The binder covers a face of β-strands and adjoining loops on a lipocalin-like domain-containing protein from Aquiflexum, a surface that mixes hydrophobic, polar and charged side chains.

Target sequence: MKKLLVPVLFLLLMFSCNQVDKNPEFNILGYWNLAELTNSWTNETVIGEELDFTERYIFNGDGTFIKTSTIAKGQGETAAIPDQALGLFELIPSDDSGYIFKVILTYDTNVHMAANCSEGNQEFMFITGDKKLTNMTSAACDGPVFVYTKK

Starting binder: DEFADEFLELALKKGGFTEEQKEMIERVFRRAYERLKEAGSEEEAFEIIEEEMEELKEEIEDPEEARDFVYRVQGLLSFFAWLLEEREEEEQ

The predicted pose of the binder on its target:
């Protein structure tokens, strides 16, 4: 009886783990910059210096995000102060071979800045295997595919 | 420099901040600018800005208002830091 208690206790500890994060080194926190924009109609991709606006996500350790964008501001001197949106994010591990995380943003302010196919306050993105943040949701309503990178 | 002063002036004019908030933003931006000029990476800039936001929170007496205001300041300062880095890269 005493020899069986040790194996049973060990098995119970192993069963205590509910989820295993397959990407424990991944860290979403920090700055993510718009790097690529692909037009869904033409399949043309605009990258880097050819982008006409700046768009960034900031993910904080307290579960908040900030989106900044100059897309509505035009170019040059008028793009000096970005529009901002604030909200909460959730990072969900994914077993999909193309994606390692799903990212759900819930906007608290400036909901129109959410890149979705609705007037809702949520935005859905993915972290791909190459650790890029991708929004393909807008493509469902003929919007672009957005790809963000973390420096 | 004049770029930093112009950015700050526009942010304060457009932001709908109270006079007390404007004074706090000016102090934070002045302190952060001196550190951000010498930051060697975006990760270092992020850490600098996190520290400045923690200090800003300690200066605020209304905790409920502190959350939204601090995030707005963080967004502005982070965008400014990105602009500084972009200008330095273009000069090379």
């Amino acid at each position: 009886m005493k020899k069986l208690l040790v194996p049973v206790l060990f098995l119970l500890l192993m069963f205590s783990c509910n989820q295993v994060d397959k990407n424990p080194e991944f860290n979403i926190l920090g700055y993510w910059n718009l790097a690529e924009l692909t037009n869904s109609w033409t399949n043309e991709t605009v990258i880097g210096e050819e982008l006409d606006f700046t768009e960034r996500y900031i993910f904080n350790g307290d579960g908040t995000f900030i989106k900044t964008s100059t897309i509505a501001k035009g170019q040059g001197e008028t793009a000096a102060i970005p529009d901002q949106a604030l909200g909460l994010f959730e990072l969900i591990p994914s077993d999909d071979s193309g994606y390692i995380f799903k990212v759900i943003l819930t906007y608290d302010t400036n909901v129109h800045m959410a890149a979705n196919c609705s007037e809702g306050n949520q935005e859905f993105m993915f972290i791909t295997g190459d650790k890029k943040l991708t929004n393909m949701t807008s493509a469902a309503c003929d919007g672009p595919v957005f790809v963000y990178t973390k420096k | 420099d004049e770029f930093a002063d112009e950015f700050l002036e526009l942010a304060l004019k457009k932001g709908g901040f109270t006079e007390e908030q404007k004074e706090m933003i000016e102090r934070v931006f002045r302190r952060a600018y001196e550190r951000l000029k010498e930051a060697g990476s975006e990760e270092e800039a992020f850490e600098i800005i996190e520290e400045e936001m923690e200090e800003l929170k300690e200066e605020i007496e209304d905790p409920e208002e502190a959350r939204d205001f601090v995030y707005r300041v963080q967004g502005l300062l982070s965008f400014f830091a990105w602009l500084l880095e972009e200008r330095e890269e273009e000069e090379q």

The binder is a 92-residue helical minibinder. Its helix 4 lies across the strands, helix 3 meets the region around target Tyr31, and helix 1 reaches the loop carrying target Ile81. All structures and binding outcomes here are computed estimates, and none has been measured. Each round mutates the parent sequence, meaning the best design so far, and is compared with it.

## Round 1

What does L76D, in helix 4, do to binding?

Predicted binding is much weaker. Binder Leu76 only grazes target Ile81 and Gln84. Aspartate adds a hydrogen bond to Gln84, but binder Glu42 loses its packing on target Tyr31, and binder Phe79 on target Thr54. The new bond probably cannot repay the cost of placing a charge in a partly sheltered spot. Leu76 stays.

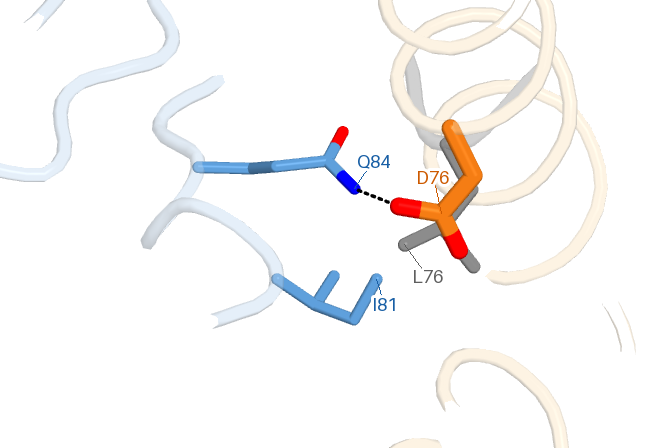
L76D near target Ile81 and Gln84, with the old side chain in gray, the new one in orange and target residues in blue. The close-ups each come from a single predicted structure, whose polar contacts are dashed; only those that persist from model to model count as bonds in the text.

## Round 2

How does F7Y, in helix 1, compare with the parent sequence?

It is predicted to boost binding. The binder's ring packs against target Ile81 both before and after, so the contacts do not explain the gain. Tyrosine may suit this edge of the interface by keeping the aromatic surface while offering a hydroxyl to water. F7Y is carried forward.

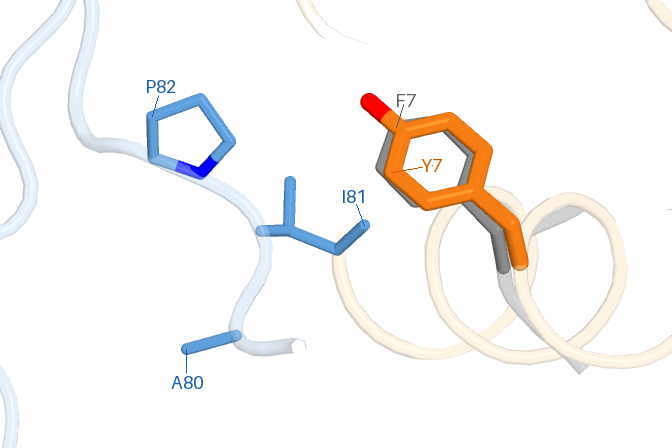
F7Y beside target Ala80, Ile81 and Pro82.

## Round 3

What follows from E42F/I49L, both in helix 3?

The result is a large predicted loss, and the complex can no longer be modelled with confidence. In the parent sequence, binder Glu42 rests on target Tyr31 and Lys151 and forms a salt bridge with Arg56, while binder Ile49 just brushes Tyr31. A bulky, uncharged ring seems ill suited to those basic neighbours, but the two mutations cannot be judged separately. Neither is kept.

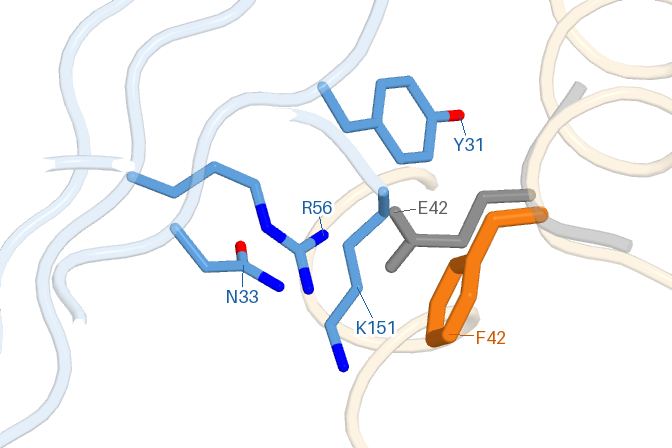
E42F with target Tyr31, Asn33, Arg56 and Lys151.

## Round 4

How does the design respond to F46Y, in helix 3?

This mutation is predicted to diminish binding sharply. Binder Phe46 lies against target Gly30, Tyr31 and Ile58. Tyrosine keeps Gly30 and Tyr31 but leaves Ile58, while binder Phe79 picks up target Ala80. The site may be too snug or too sheltered for an added hydroxyl. Phe46 remains.

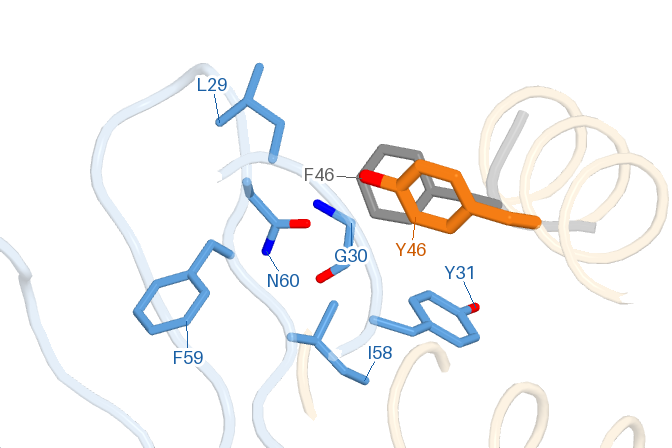
F46Y among target Gly30, Tyr31 and Ile58.

## Round 5

What is the effect of F79M, in helix 4?

Predicted binding becomes far weaker. Binder Phe79 spans target Thr54, Thr70 and Pro82, whereas methionine holds only Pro82. Contacts shift elsewhere too, with binder Phe46 leaving target Ile58 and binder Tyr71 replacing Arg72 as the backbone partner of target Gln84. A flexible chain probably covers this patch less well than a flat ring. The parent sequence is unchanged.

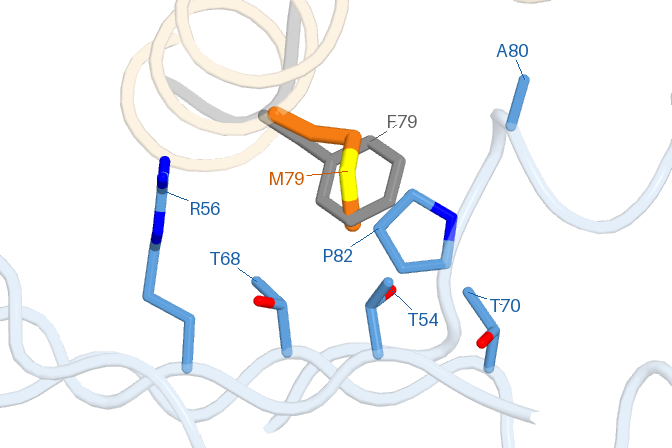
F79M facing target Thr54, Thr70 and Pro82.

## Round 6

How does S78Q, in helix 4, turn out?

It brings a large predicted loss, with no reliable model of the complex. Binder Ser78 packs against target Tyr31 and hydrogen-bonds to it, and also has a backbone hydrogen bond with target Arg56. Serine fits where the helix comes close to the strands, and glutamine is probably too long for that space. Ser78 is retained.

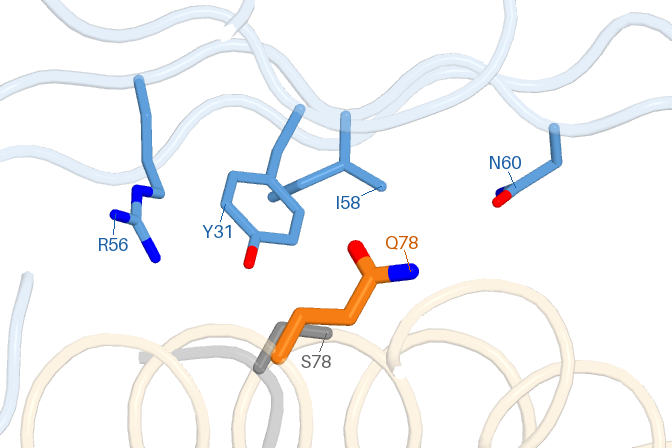
S78Q near target Tyr31, Arg56 and Ile58.

## Round 7

What happens with E42D, in helix 3?

Predicted binding is stronger. Like glutamate, binder Asp42 packs on target Tyr31 and Lys151. The salt bridge to target Arg56 disappears, while binder Glu85 forms one with Lys151. The shorter acid may fit more neatly while keeping a negative charge beside this basic patch, although the exchange of salt bridges does not settle the reason. E42D joins the parent sequence.

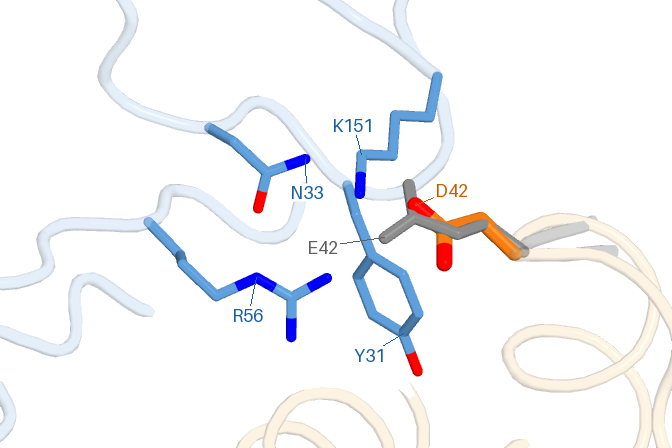
E42D with target Tyr31, Arg56 and Lys151.

## Round 8

With Asp42 now nearby in the binder, what does F46Y do?

The mutation is again predicted to diminish binding greatly. Binder Tyr46 keeps target Gly30 and Tyr31 and gives up Ile58, but this time it hydrogen-bonds to target Asn60 and the backbone of Phe59. Even with polar partners, the hydroxyl apparently costs more in fit or lost hydration than it returns. Phe46 stays in place.

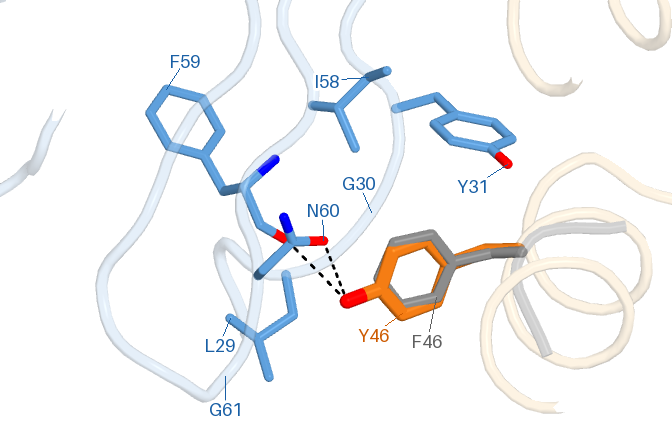
F46Y with target Gly30, Tyr31, Ile58, Phe59 and Asn60.

## Round 9

How does F79H, in helix 4, affect the design?

Predicted binding is about the same. Binder His79 keeps the packing on target Thr54 and Pro82, loses Thr70, and adds a hydrogen bond to the backbone of Ala80. Binder Asp42 also gains a hydrogen bond to target Asn33. Set beside methionine, this suggests that a flat ring matters more here than hydrophobicity alone. With no clear advantage, the mutation is not adopted.

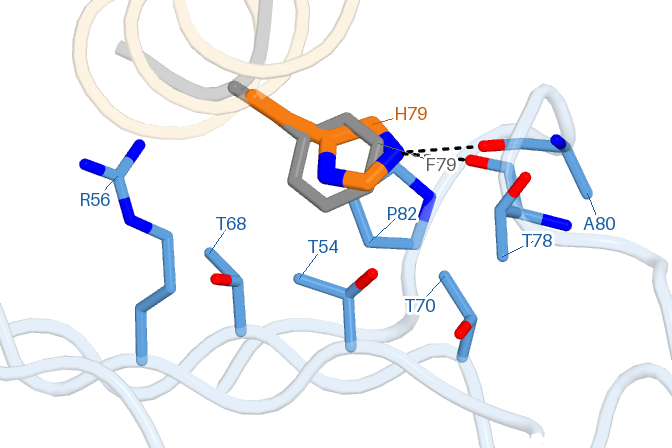
F79H beside target Thr54, Thr70, Ala80 and Pro82.

## Round 10

What comes of A11R, in helix 1?

A large predicted loss follows. Binder Ala11 makes only glancing contact with target Ile81. Arginine packs against it, as does binder Lys14, but binder Tyr7 loses its hold there. The long side chain seems to crowd out the aromatic ring, so more residues touching Ile81 need not mean a better fit. Ala11 is kept.

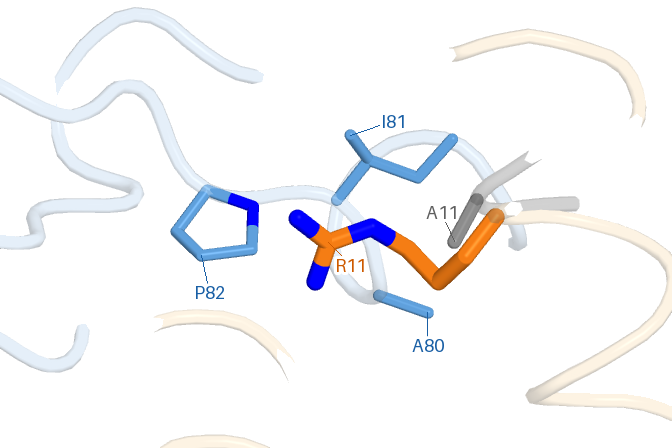
A11R next to target Ala80, Ile81 and Pro82.

## Round 11

Where does Y7I, in helix 1, leave binding?

Predicted binding is much weaker. Binder Ile7 touches target Ala79 instead of Ile81, and binder Ala11 moves against Ile81. Meanwhile binder Phe79 loses target Thr54 and Thr70. Both phenylalanine and tyrosine at position 7 reach Ile81, so an aromatic ring may help seat this loop and the neighbouring part of helix 4. Tyr7 remains.

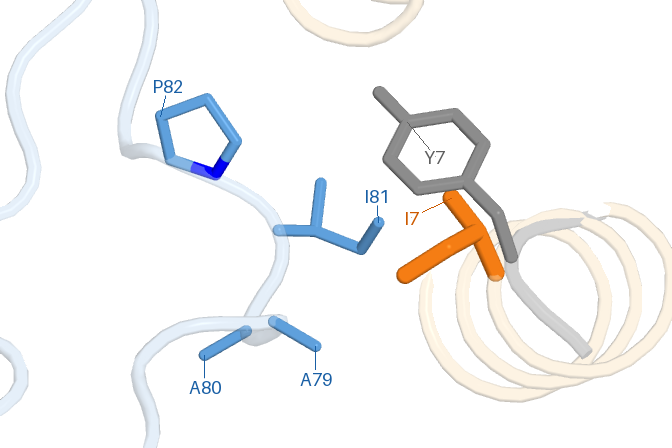
Y7I along the target loop from Ala79 to Pro82.

## Round 12

What does the pair R72F/Q74E, in helix 4, do?

Together they give a predicted gain. Binder Arg72 hardly touches target Gln84, whereas Phe72 packs on it and makes a backbone hydrogen bond with it. Binder Glu74 keeps glutamine's hydrogen bond to target Asn60 and its packing on Ile66. Elsewhere, binder Arg67 gains a salt bridge with target Asp108, while binder Phe46 leaves target Ile58 and binder Ser78 loses its hydrogen bond to target Tyr31.

The ring may cover Gln84 better, and the acid may accept a stronger hydrogen bond, but neither mutation is tested alone. Both are carried forward.

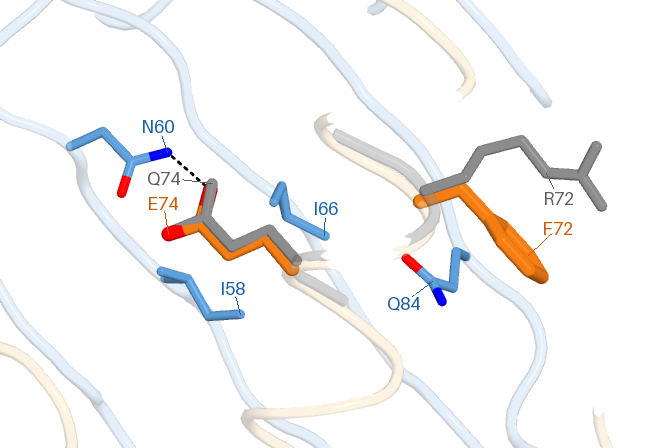
R72F/Q74E with target Asn60, Ile66 and Gln84.

## Round 13

How does F79H fare in this updated parent sequence?

Once more, predicted binding is essentially unchanged. Binder His79 trades packing on target Thr70 for a hydrogen bond to the backbone of Ala80, and keeps Thr54 and Pro82. Binder Asp42 gains polar links to target Asn33 and Arg56, and binder Ser78 hydrogen-bonds to Arg56, all without a net benefit. Histidine looks like a workable substitute, but Phe79 stays.

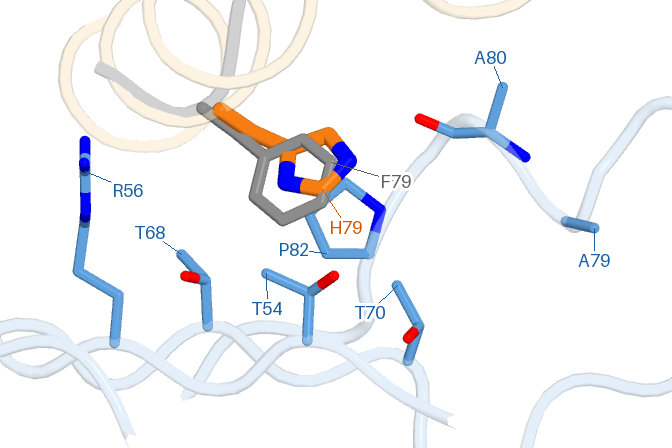
F79H with target Thr54, Thr70, Ala80 and Pro82.

## Round 14

What results from L76N, in helix 4?

It is predicted to diminish binding substantially. Binder Asn76 only skims target Ile81, Pro82 and Gln84, and binder Phe72 stops packing on Gln84. Since asparagine is neutral, charge alone is unlikely to explain the earlier result with aspartate. Leucine may support the interface through its hydrophobic bulk and its greater readiness to form a helix. It is retained.

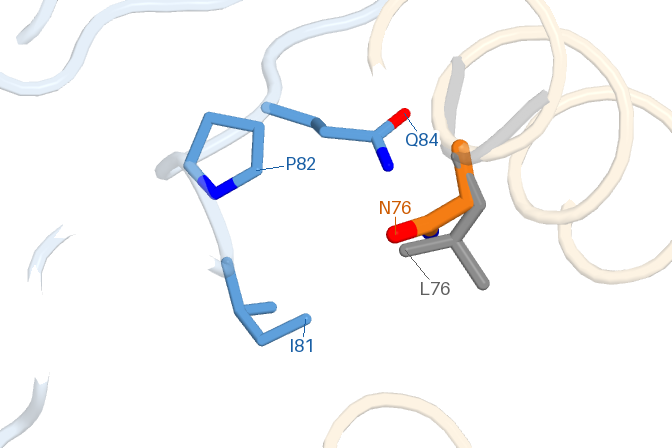
L76N near target Ile81, Pro82 and Gln84.

## Round 15

What is the outcome of F46Y/G75V, in helices 3 and 4?

Predicted binding is far weaker, and no dependable arrangement of the complex emerges. In the parent sequence, binder Phe46 packs on target Leu29, Gly30 and Tyr31, while binder Gly75 sits just against target Ile58, Ile66, Thr68 and Gln84. Valine could push the helix off those strands. However, F46Y already gives large predicted losses alone, so valine's share is unknown. Both mutations are dropped.

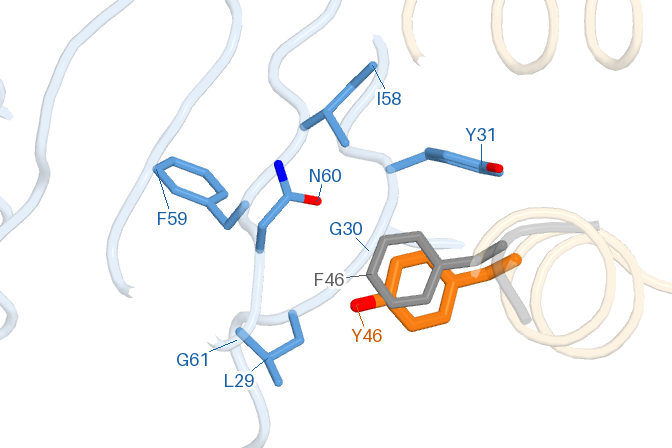
F46Y beside target Leu29, Gly30 and Tyr31.

## Round 16

How does W82D, in helix 4, change binding?

The predicted loss is large. Binder Trp82 covers target Thr54 and Arg56. Aspartate forms salt bridges with target Arg56 and Lys151 but abandons Thr54, and binder Asp42 comes off target Tyr31. Exposed charge pairs probably cannot replace the broad indole surface, which can lie along an arginine side chain. Trp82 stays.

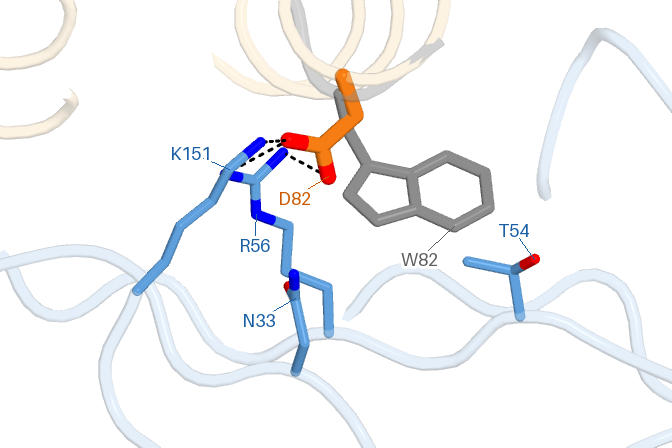
W82D facing target Thr54, Arg56 and Lys151.

## Round 17

What does A66S, in helix 4, do?

Predicted binding holds about level. Neither alanine nor serine at binder position 66 makes a lasting contact with the target, which probably explains why this small change matters so little. The parent sequence keeps Ala66.

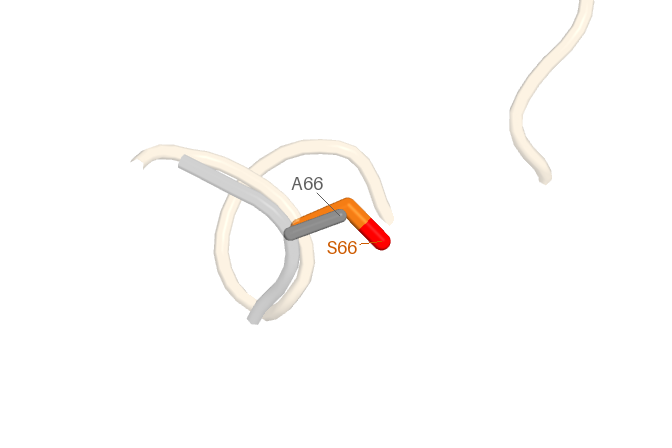
A66S, with no target residue close enough to be drawn.

## Round 18

How does A11D/F79M, in helices 1 and 4, compare with the parent sequence?

The pair is predicted to diminish binding severely, leaving the bound position uncertain. Before the change, binder Ala11 lightly touches target Ile81, and binder Phe79 packs on target Thr54, Thr70 and Pro82. An acid beside hydrophobic Ile81 may be unfavorable, but F79M alone gives a large predicted loss in an earlier parent sequence, so the contribution of A11D is unclear. Neither is adopted.

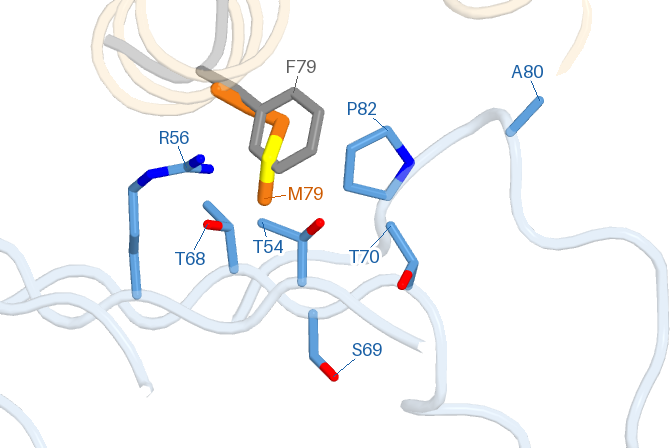
F79M near target Thr54, Thr70 and Pro82.

## The final design

The best design overall is the one from round 12, carrying F7Y/E42D/R72F/Q74E. Its predicted binding is much stronger than that of the starting binder, and its interface is modelled with confidence.

Final binder: DEFADEYLELALKKGGFTEEQKEMIERVFRRAYERLKEAGSDEEAFEIIEEEMEELKEEIEDPEEARDFVYFVEGLLSFFAWLLEEREEEEQ

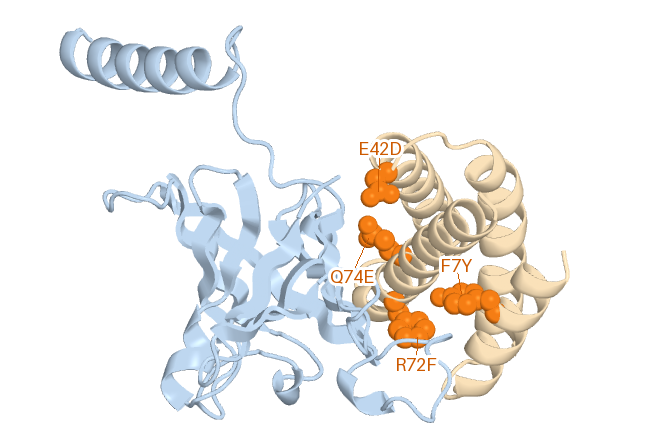
The whole final complex, with the target in pale blue, the binder in pale orange and the side chains that differ from the start as orange spheres.

## What this target wants from a binder

The predictions favor rings at the binder's main packing positions. These are tyrosine at 7 against target Ala80 and Ile81, phenylalanine at 46 on target Leu29, Gly30 and Tyr31, and tryptophan at 82 over target Thr54 and Arg56. Position 79, facing target Thr54 and Pro82, takes phenylalanine or histidine about equally well. Binder Leu10 on target Ile81, and binder Tyr71 across target Asp62, Thr64, Ile66 and Leu86, also contribute contacts but are never varied.

Among the other binder positions, the predictions favor a short acid at 42 near target Tyr31 and Lys151, and the combination of Phe72 on target Gln84 with Glu74 at target Asn60. They also favor keeping small residues at 11 and 78 and leucine at 76. Keeping Gly75 is a reasonable precaution, though its replacement is never tested alone.

The predictions argue against a hydroxyl on ring 46, short polar residues at 76, long side chains at 11 or 78, and giving up the ring at 7, 79 or 82. On this surface, new hydrogen bonds and salt bridges are not predicted to make up for the loss of well-fitted packing.